Nanobody variants against the YjcQ protein of Paenibacillus

This site on Paenibacillus YjcQ poses a problem of mixed chemistry. Its helices and loops place aliphatic and aromatic side chains among lysines, arginines and carboxylates, so a binder must cover nonpolar surface while leaving nearby charges either solvated or paired.

Target sequence: MKIKKNEAIMYLILKYIEQEEDPEFRKIDVEKKDFHAALEKINEAGLATNITFSRGSLLHRIKVAFTNGSRLTQAGRYFITDFESRVD

Starting nanobody sequence: DVQLVESGGGLVQPGGSLRLSCAASGFRFIVYTMGWFRQAPGKEREFIGTIGPIIGNTWYAVSEKGRFTISRDNSKNTLYLQMNSLRPEDTAVYYCARAALLSPGGDYDYWGQGTLVTVSS

Structure prediction before any mutation:
């Protein structure tokens, strides 16, 4: 039951949102592209609200992500609980 | 239970190299910032550096920059400290530690028991 990189990043982002702090790629010390990919998956799966993206024209890559006022959904809380249950 | 077990310490000559390991168990290693510290006899514990979660970006105390390298292998739940160009003043007990979740440079909540490194002719 290996924890995948993207799940670990998603988990850390959701933990920051749970604590009412802005998640930032520098705070969790990961590459910006991986942070944005995880945040996009959180948004697509409805794990948190109030996530918006600004995209550049090249490859439609995310340039900026906004999480001000983000809140966990019930699905987001379940994701956290499930992730935390995988070790002991 | 959270456990951190250092190994790889020993006697080494000045100018030599040594690689320390820290085996982690009982927690989700990949999501934690990890750190290395040392304590020489009669001195306070000294910070060496940290390695971030997941991809493992590193940050080092200014005095240790260039001689020591921290790395991690998340598939083995293991933290490493590579020490090169060792000097007698590097003699100390070396500790690995886990930072509290979401606290990459702040509070360390679990510590290993340490491994002794002696640098002497």
């Amino acid at each position: 039951m290996k924890i995948k990189k993207n799940e670990a990043i998603m988990y850390l982002i959701l933990k920051y949102i749970e604590q009412e702090e802005d998640p930032e790629f520098r705070k969790i010390d990961v590459e910006k592209k991986d942070f944005h990919a995880a945040l996009e998956k959180i948004n697509e799966a409805g794990l948190a609200t109030n996530i918006t993206f600004s995209r550049g024209s090249l490859l439609h890559r995310i340039k900026v992500a906004f999480t001000n006022g983000s809140r966990l959904t019930q699905a987001g809380r379940y994701f956290i609980t499930d992730f935390e249950s995988r070790v002991d | 239970d959270v456990q951190l077990v250092e190994s790889g310490g020993g006697l080494v000559q000045p100018g030599g190299s040594l690689r320390l390991s820290c085996a982690a168990s009982g927690f989700r290693f990949i999501v934690y910032t990890m750190g290395w510290f040392r304590q020489a006899p009669g001195k306070e514990r000294e910070f060496i550096g940290t390695i971030g979660p997941i991809i493992g970006n590193t940050w080092y105390a200014v005095s240790e920059k260039g001689r020591f390298t921290i790395s991690r292998d998340n598939s083995k739940n293991t933290l490493y400290l590579q020490m090169n160009s060792l000097r007698p003043e590097d003699t100390a007990v070396y500790y690995c530690a886990r930072a509290a979740l979401l606290s990459p440079g702040g509070d360390y909540d679990y510590w290993g028991q340490g491994t002794l490194v002696t640098v002497s002719s």

All structures and binding outcomes here are computed predictions, with no measurements behind them. Numbering is sequential along each chain and follows no antibody scheme. Mutations are always in the binder, and each design is made from and compared with the incumbent, the best design so far.

Design 1. I30W + L102F puts aromatic rings in CDR1 and CDR3, where I30 contacts target A8 and L102 lies against target K15, Y16 and Q19. The pair is expected to reduce affinity greatly and is dropped. No reliable binding pose emerges. The rings may be too bulky, although neither mutation can be blamed separately.

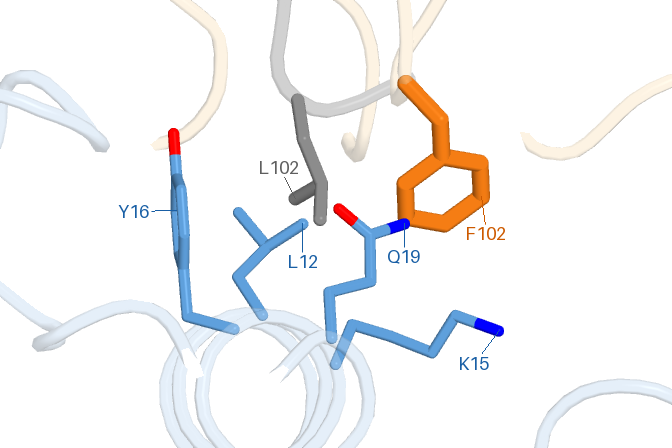
L102F overlaid on the earlier pose near target L12, K15, Y16 and Q19, with the old side chain gray, the new one orange and target residues blue. Dashes in these pictures mark polar contacts in a single prediction; only those that persist from model to model count as bonds in the text.

Design 2. L101D + L102D makes adjacent CDR3 leucines acidic. L101 touches target Y11 and K15, and L102 touches target K15, Y16 and Q19. A large reduction in affinity is expected, and the starting design stays. The variant cannot be placed with confidence. Despite the nearby lysine, this patch probably offers mainly nonpolar contact, through tyrosine rings and lysine methylenes, which aspartate matches poorly.

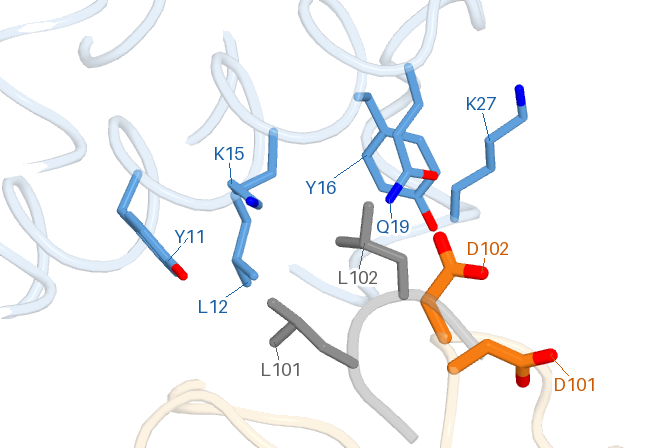
L101D + L102D overlaid on the earlier pose, with target Y11, K15, Y16 and Q19.

Design 3. G52S + P104R changes two marginal contacts: G52 in CDR2 grazes target D29, and P104 in CDR3 grazes target Y16 and K27. This design is expected to enhance affinity and becomes the incumbent. S52 rests against target D29 and hydrogen-bonds to it, while R104 only brushes target K27. Pairing a hydroxyl with the aspartate is a plausible source of the gain, but the two mutations are not separated.

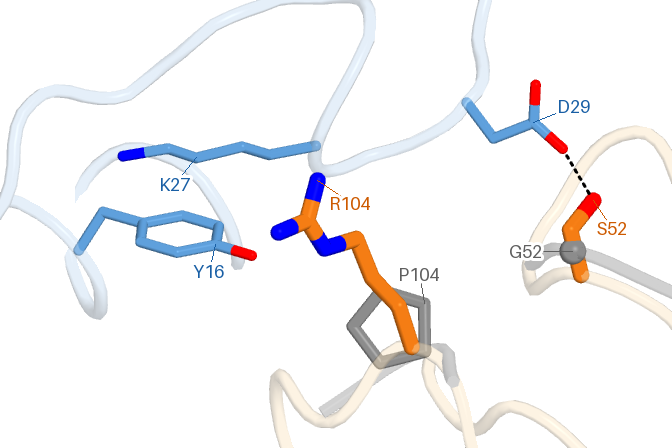
G52S + P104R with target Y16, K27 and D29.

Design 4. G26R + F27M alters two CDR1 residues that scarcely reach target V87 and D88. Predicted affinity is essentially unchanged, so neither mutation is kept. R26 skims target V87, and M27 skims both V87 and D88, consistent with positions too peripheral to matter much.

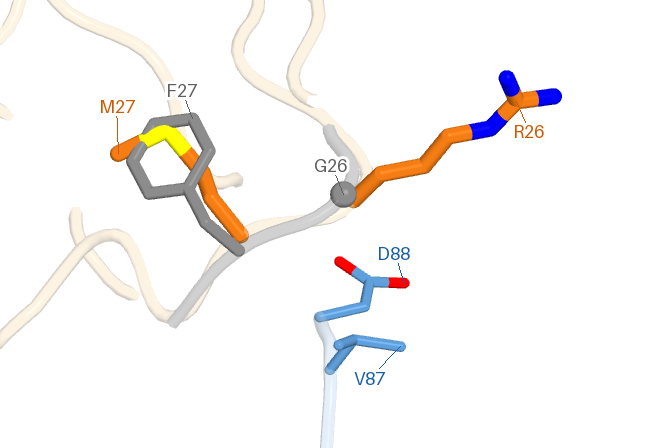
G26R + F27M beside target V87 and D88.

Design 5. I54L + L102Y changes CDR2 and CDR3 together. In the incumbent, I54 sits among target K5, A8, I9, L12 and V30, and L102 meets target K15 and Y16. The combination is expected to reduce affinity sharply and is set aside. Its binding geometry is uncertain. Shifted branching at 54, a larger ring at 102, or both could spoil the fit.

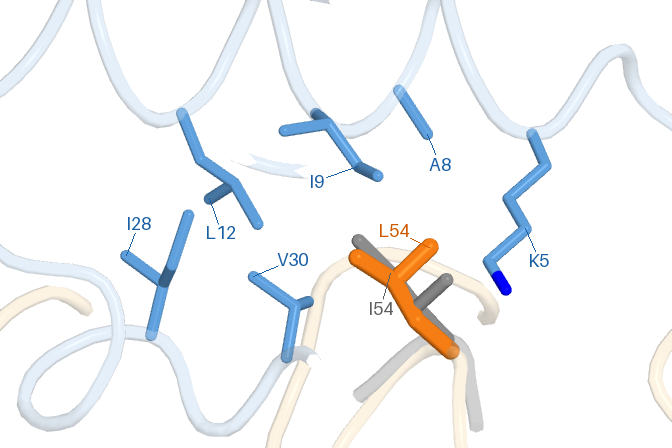
I54L among target K5, A8, I9, L12 and V30.

Design 6. G26R + R28M pairs the peripheral glycine with a more engaged CDR1 residue. R28 contacts target I3, F83, R86 and V87, forming a hydrogen bond to the R86 backbone and a salt bridge to target D88, but lies near the positive charge of R86. Enhanced affinity is expected, and both mutations carry forward. M28 keeps the packing without the polar bonds, while R26 remains marginal. Relief of charge repulsion may outweigh the lost bonds, though R28M is not tested alone.

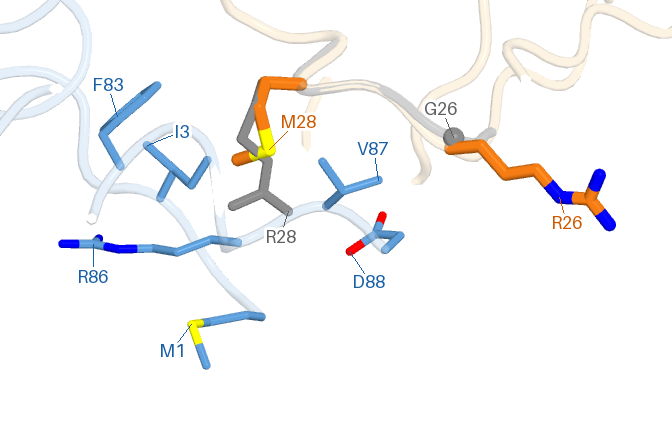
G26R + R28M with target I3, F83, R86, V87 and D88.

Design 7. M28L replaces the methionine lying against target I3, F83, R86 and V87. The mutation is expected to enhance affinity and is retained. L28 gives up target I3, adds E84 and keeps the other partners. A branched, less flexible side chain may fit this surface at a smaller cost in conformational freedom.

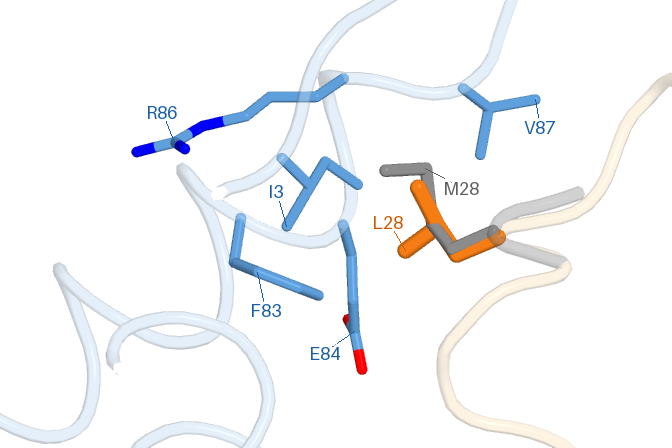
M28L with target I3, F83, E84, R86 and V87.

Design 8. R104Y substitutes an aromatic residue for the CDR3 arginine, which in the incumbent rests on target K27. Reduced affinity is expected, so arginine stays. Y104 also lies against K27, and the contacts do not explain the difference.

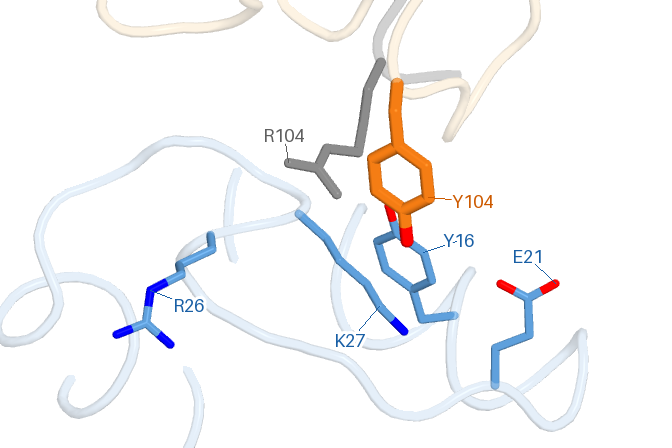
R104Y near target Y16, E21, R26 and K27.

Design 9. V31D + L102I introduces a charge in CDR1 and a leucine isomer in CDR3. V31 contacts target A8, Y11, L12 and F83; L102 contacts target K15, Y16 and Q19, and its backbone hydrogen-bonds to Y16. Together they are expected to reduce affinity severely, and the incumbent stands. No dependable pose is obtained. Burying a carboxylate among nonpolar residues is a likely penalty, although isoleucine may also contribute.

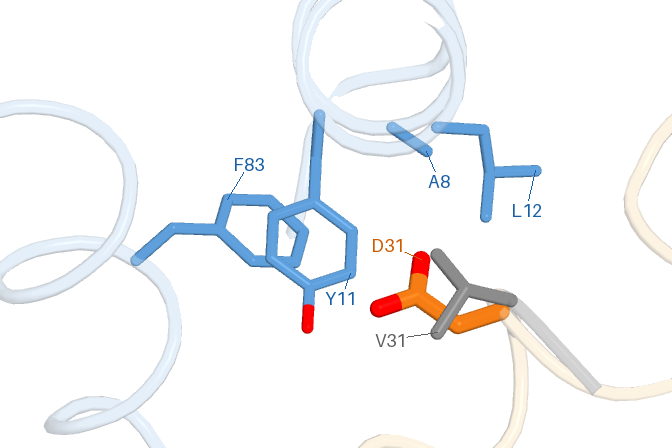
V31D overlaid on the earlier pose, with target A8, Y11, L12 and F83.

Design 10. F27W + I55E enlarges a CDR1 residue that grazes target V87 and adds charge at a CDR2 residue touching target D29 and V30. The pair is expected to reduce affinity and is not kept. W27 remains peripheral. E55 retains target V30 and forms a salt bridge to K5, but approaches the like-charged D34. Binder N57 gains a hydrogen bond to the target D29 backbone, while binder L28 loses target R86. Repulsion or a disturbed CDR1 could offset the new bonds.

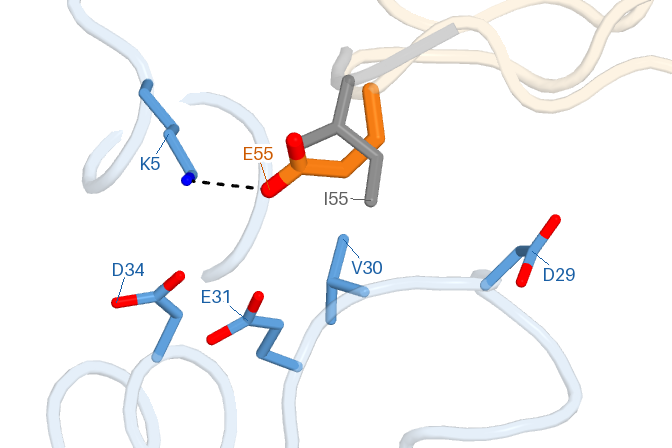
I55E with target K5, D29, V30, E31 and D34.

Design 11. I30V + P53Y shortens I30, which touches target I3 and A8, and replaces the CDR2 proline lying on target L12. Predicted affinity falls steeply, and both are discarded. V30 keeps only target I3. Y53 contacts target L12 and I28 and hydrogen-bonds to the K27 backbone, but binder L102 loses target Q19. The additions may fail to repay the lost packing or the loss of proline's constraint on the loop.

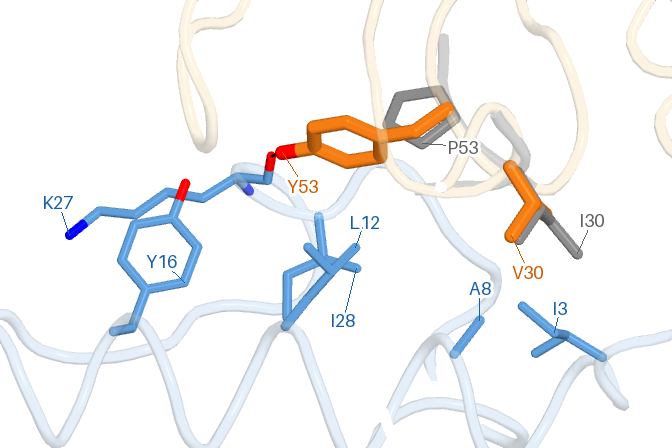
I30V + P53Y with target I3, A8, L12, K27 and I28.

Design 12. L28T + V31L alters two CDR1 contacts: L28 with target F83, E84, R86 and V87, and V31 with target A8, Y11, L12 and F83. This design is expected to reduce affinity greatly, leaving the incumbent in place. T28 retains only target V87. L31 keeps the valine's partners, yet binder I30 loses target A8 and binder L101 loses target Y11 and K15. Threonine may cover too little surface, while the larger leucine may push its neighbours off the helix.

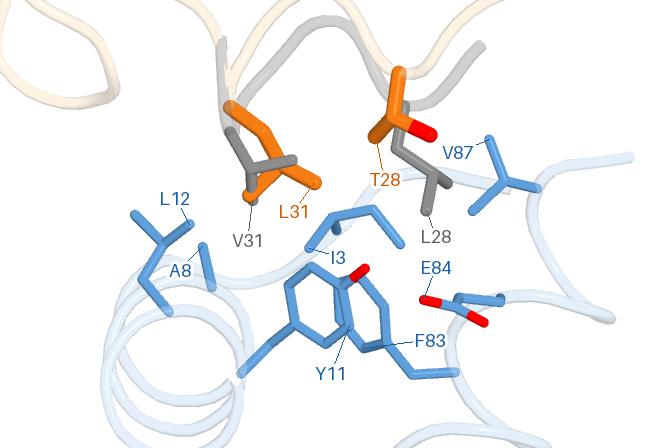
L28T + V31L with target A8, Y11, L12, F83, E84 and V87.

Design 13. L28W places an indole where leucine meets target F83, E84, R86 and V87. A large loss of affinity is expected, and leucine is kept. W28 trades target E84 for M1 and I3 and hydrogen-bonds to the F83 backbone, but binder V31 loses its contact with F83. The ring probably makes room for itself at its neighbour's expense.

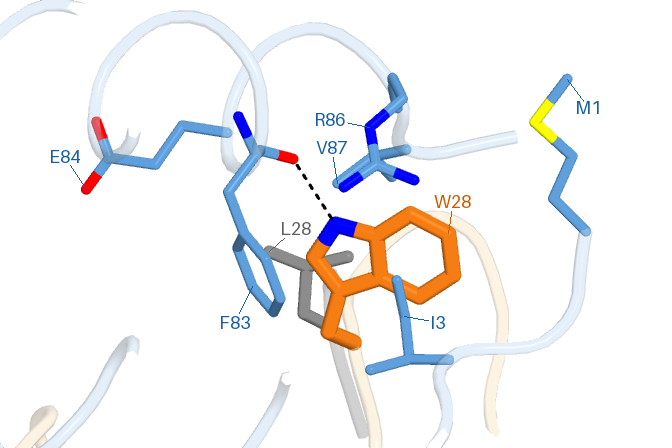
L28W with target M1, I3, F83, E84, R86 and V87.

Design 14. L102A trims the leucine that spans target K15, Y16 and Q19 and makes a backbone hydrogen bond to Y16. This mutation alone is expected to reduce affinity sharply and is rejected. A102 touches only target Y16, without the hydrogen bond. Leucine's reach seems necessary to cover this helix face and seat the loop.

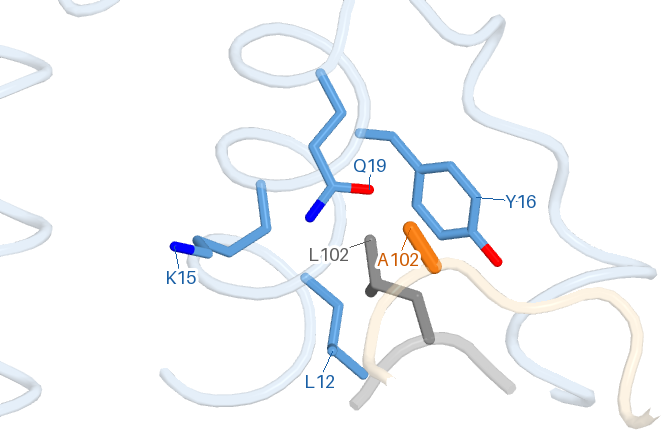
L102A with target L12, K15, Y16 and Q19.

Design 15. L28F sets a phenyl ring at the leucine's place beside target F83, E84, R86 and V87. Affinity is expected to drop substantially, so the incumbent remains. F28 keeps those partners and adds target I3, while binder V31 loses target F83. Tryptophan causes the same loss, suggesting that aromatic bulk here disrupts adjacent packing.

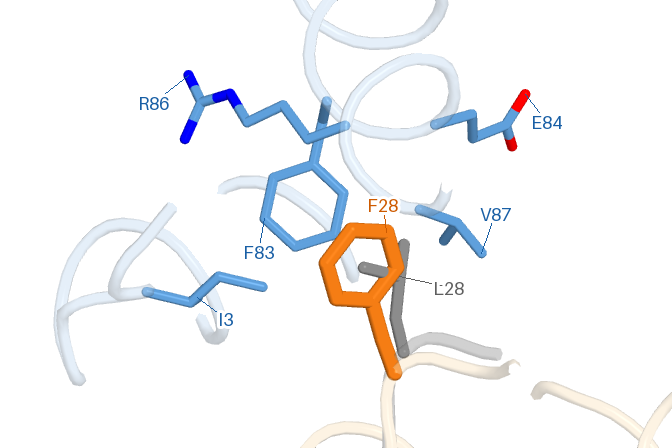
L28F with target I3, F83, E84, R86 and V87.

Design 16. I54E + N57Y changes two CDR2 residues. I54 contacts target K5, A8, I9 and V30, and N57 touches and hydrogen-bonds to target D29. The pair is expected to reduce affinity greatly and is dropped. The complex cannot be modelled reliably. A charge in a largely nonpolar pocket and removal of the asparagine's hydrogen bond are both plausible causes.

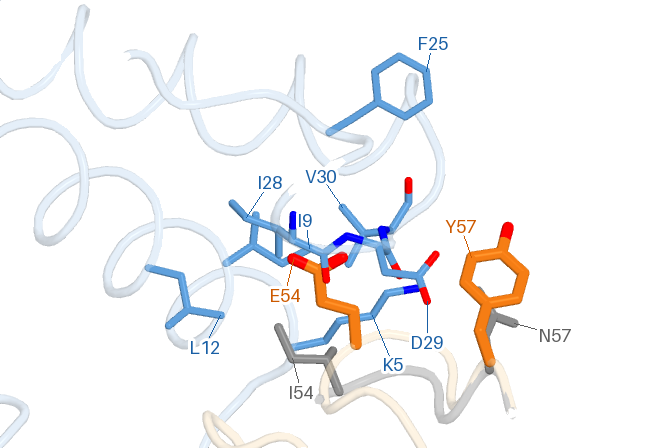
I54E + N57Y overlaid on the earlier pose, with target K5, I9, D29 and V30.

Design 17. I54W enlarges the side chain nestled among target K5, A8, I9 and V30. Much lower affinity is expected, and isoleucine stays. W54 exchanges target K5 and I9 for L12 and I28, and the backbones of binder W54 and I55 hydrogen-bond to target D29. However, binder L28 loses target E84 and R86, and binder I30 loses target A8. Accommodating the indole appears to shift CDR1 away from its partners.

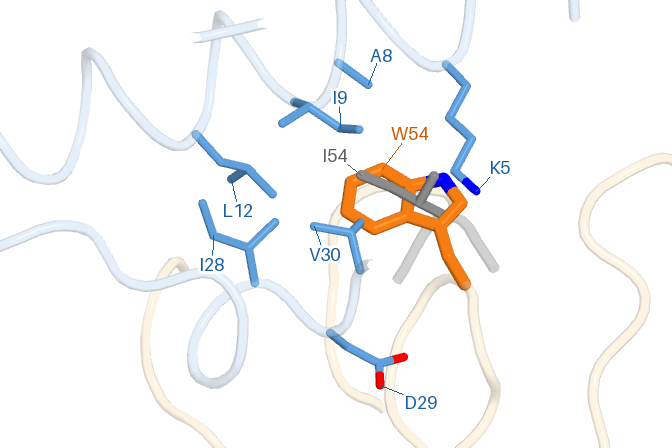
I54W with target K5, A8, I9, L12, I28, D29 and V30.

Design 18. I55D puts a short acidic side chain where isoleucine touches target D29 and V30. It is expected to enhance affinity and is adopted. D55 gives up that packing for a salt bridge to target K5, although target D34 is close, and binder N57 gains a hydrogen bond to the target D29 backbone. These bonds may explain the gain, but they also form in design 10, whose different outcome could reflect glutamate's extra length or the accompanying F27W.

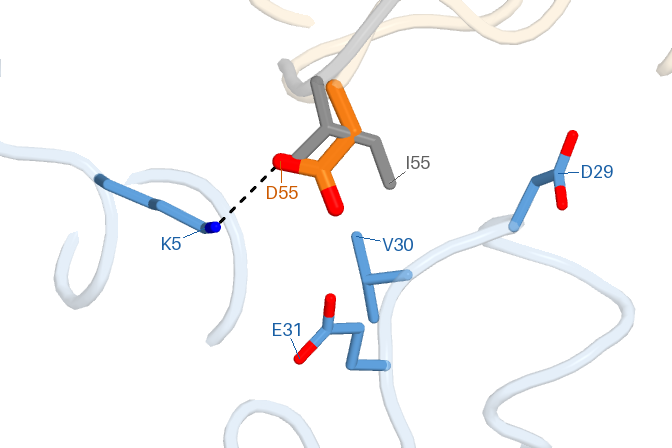
I55D with target K5, D29, V30 and E31.

Design 18 is the best overall. It carries G26R + R28L + G52S + I55D + P104R relative to the start, a combination expected to enhance affinity greatly.

Final nanobody sequence: DVQLVESGGGLVQPGGSLRLSCAASRFLFIVYTMGWFRQAPGKEREFIGTISPIDGNTWYAVSEKGRFTISRDNSKNTLYLQMNSLRPEDTAVYYCARAALLSRGGDYDYWGQGTLVTVSS

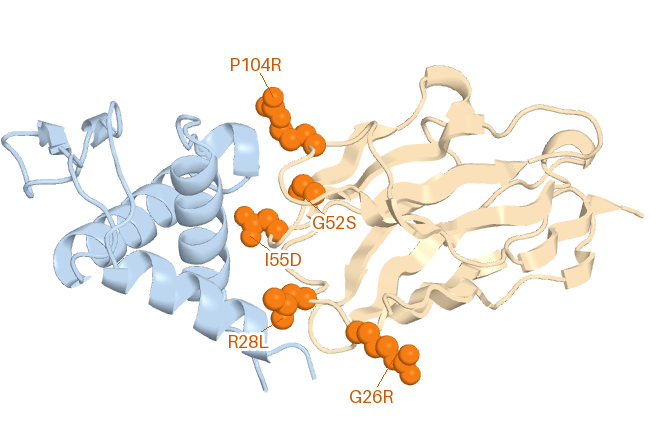
The final complex, with the target pale blue, the binder pale orange and side chains that differ from the start as orange spheres.

The predictions favor a closely fitted aliphatic core. Binder I30, V31, P53 and I54 cover the surface around target A8 and L12, while binder L101 and L102 continue along the helix over target Y11, K15, Y16 and Q19. At binder position 28, facing target F83 and V87, leucine is preferred to methionine and strongly preferred to aromatic residues.

Beside this core, they favor short polar side chains: binder S52 and N57 to hydrogen-bond with target D29, and binder D55 to pair with target K5. Arginine fares better than tyrosine at binder position 104, and positions 26 and 27 make little contact. The changes to avoid are aromatic bulk at 28 or 54, truncation at 102 and, on the evidence of paired mutations only, carboxylates in the core or rings at 102. Added contacts tend not to improve predicted affinity when existing packing is lost elsewhere in the interface.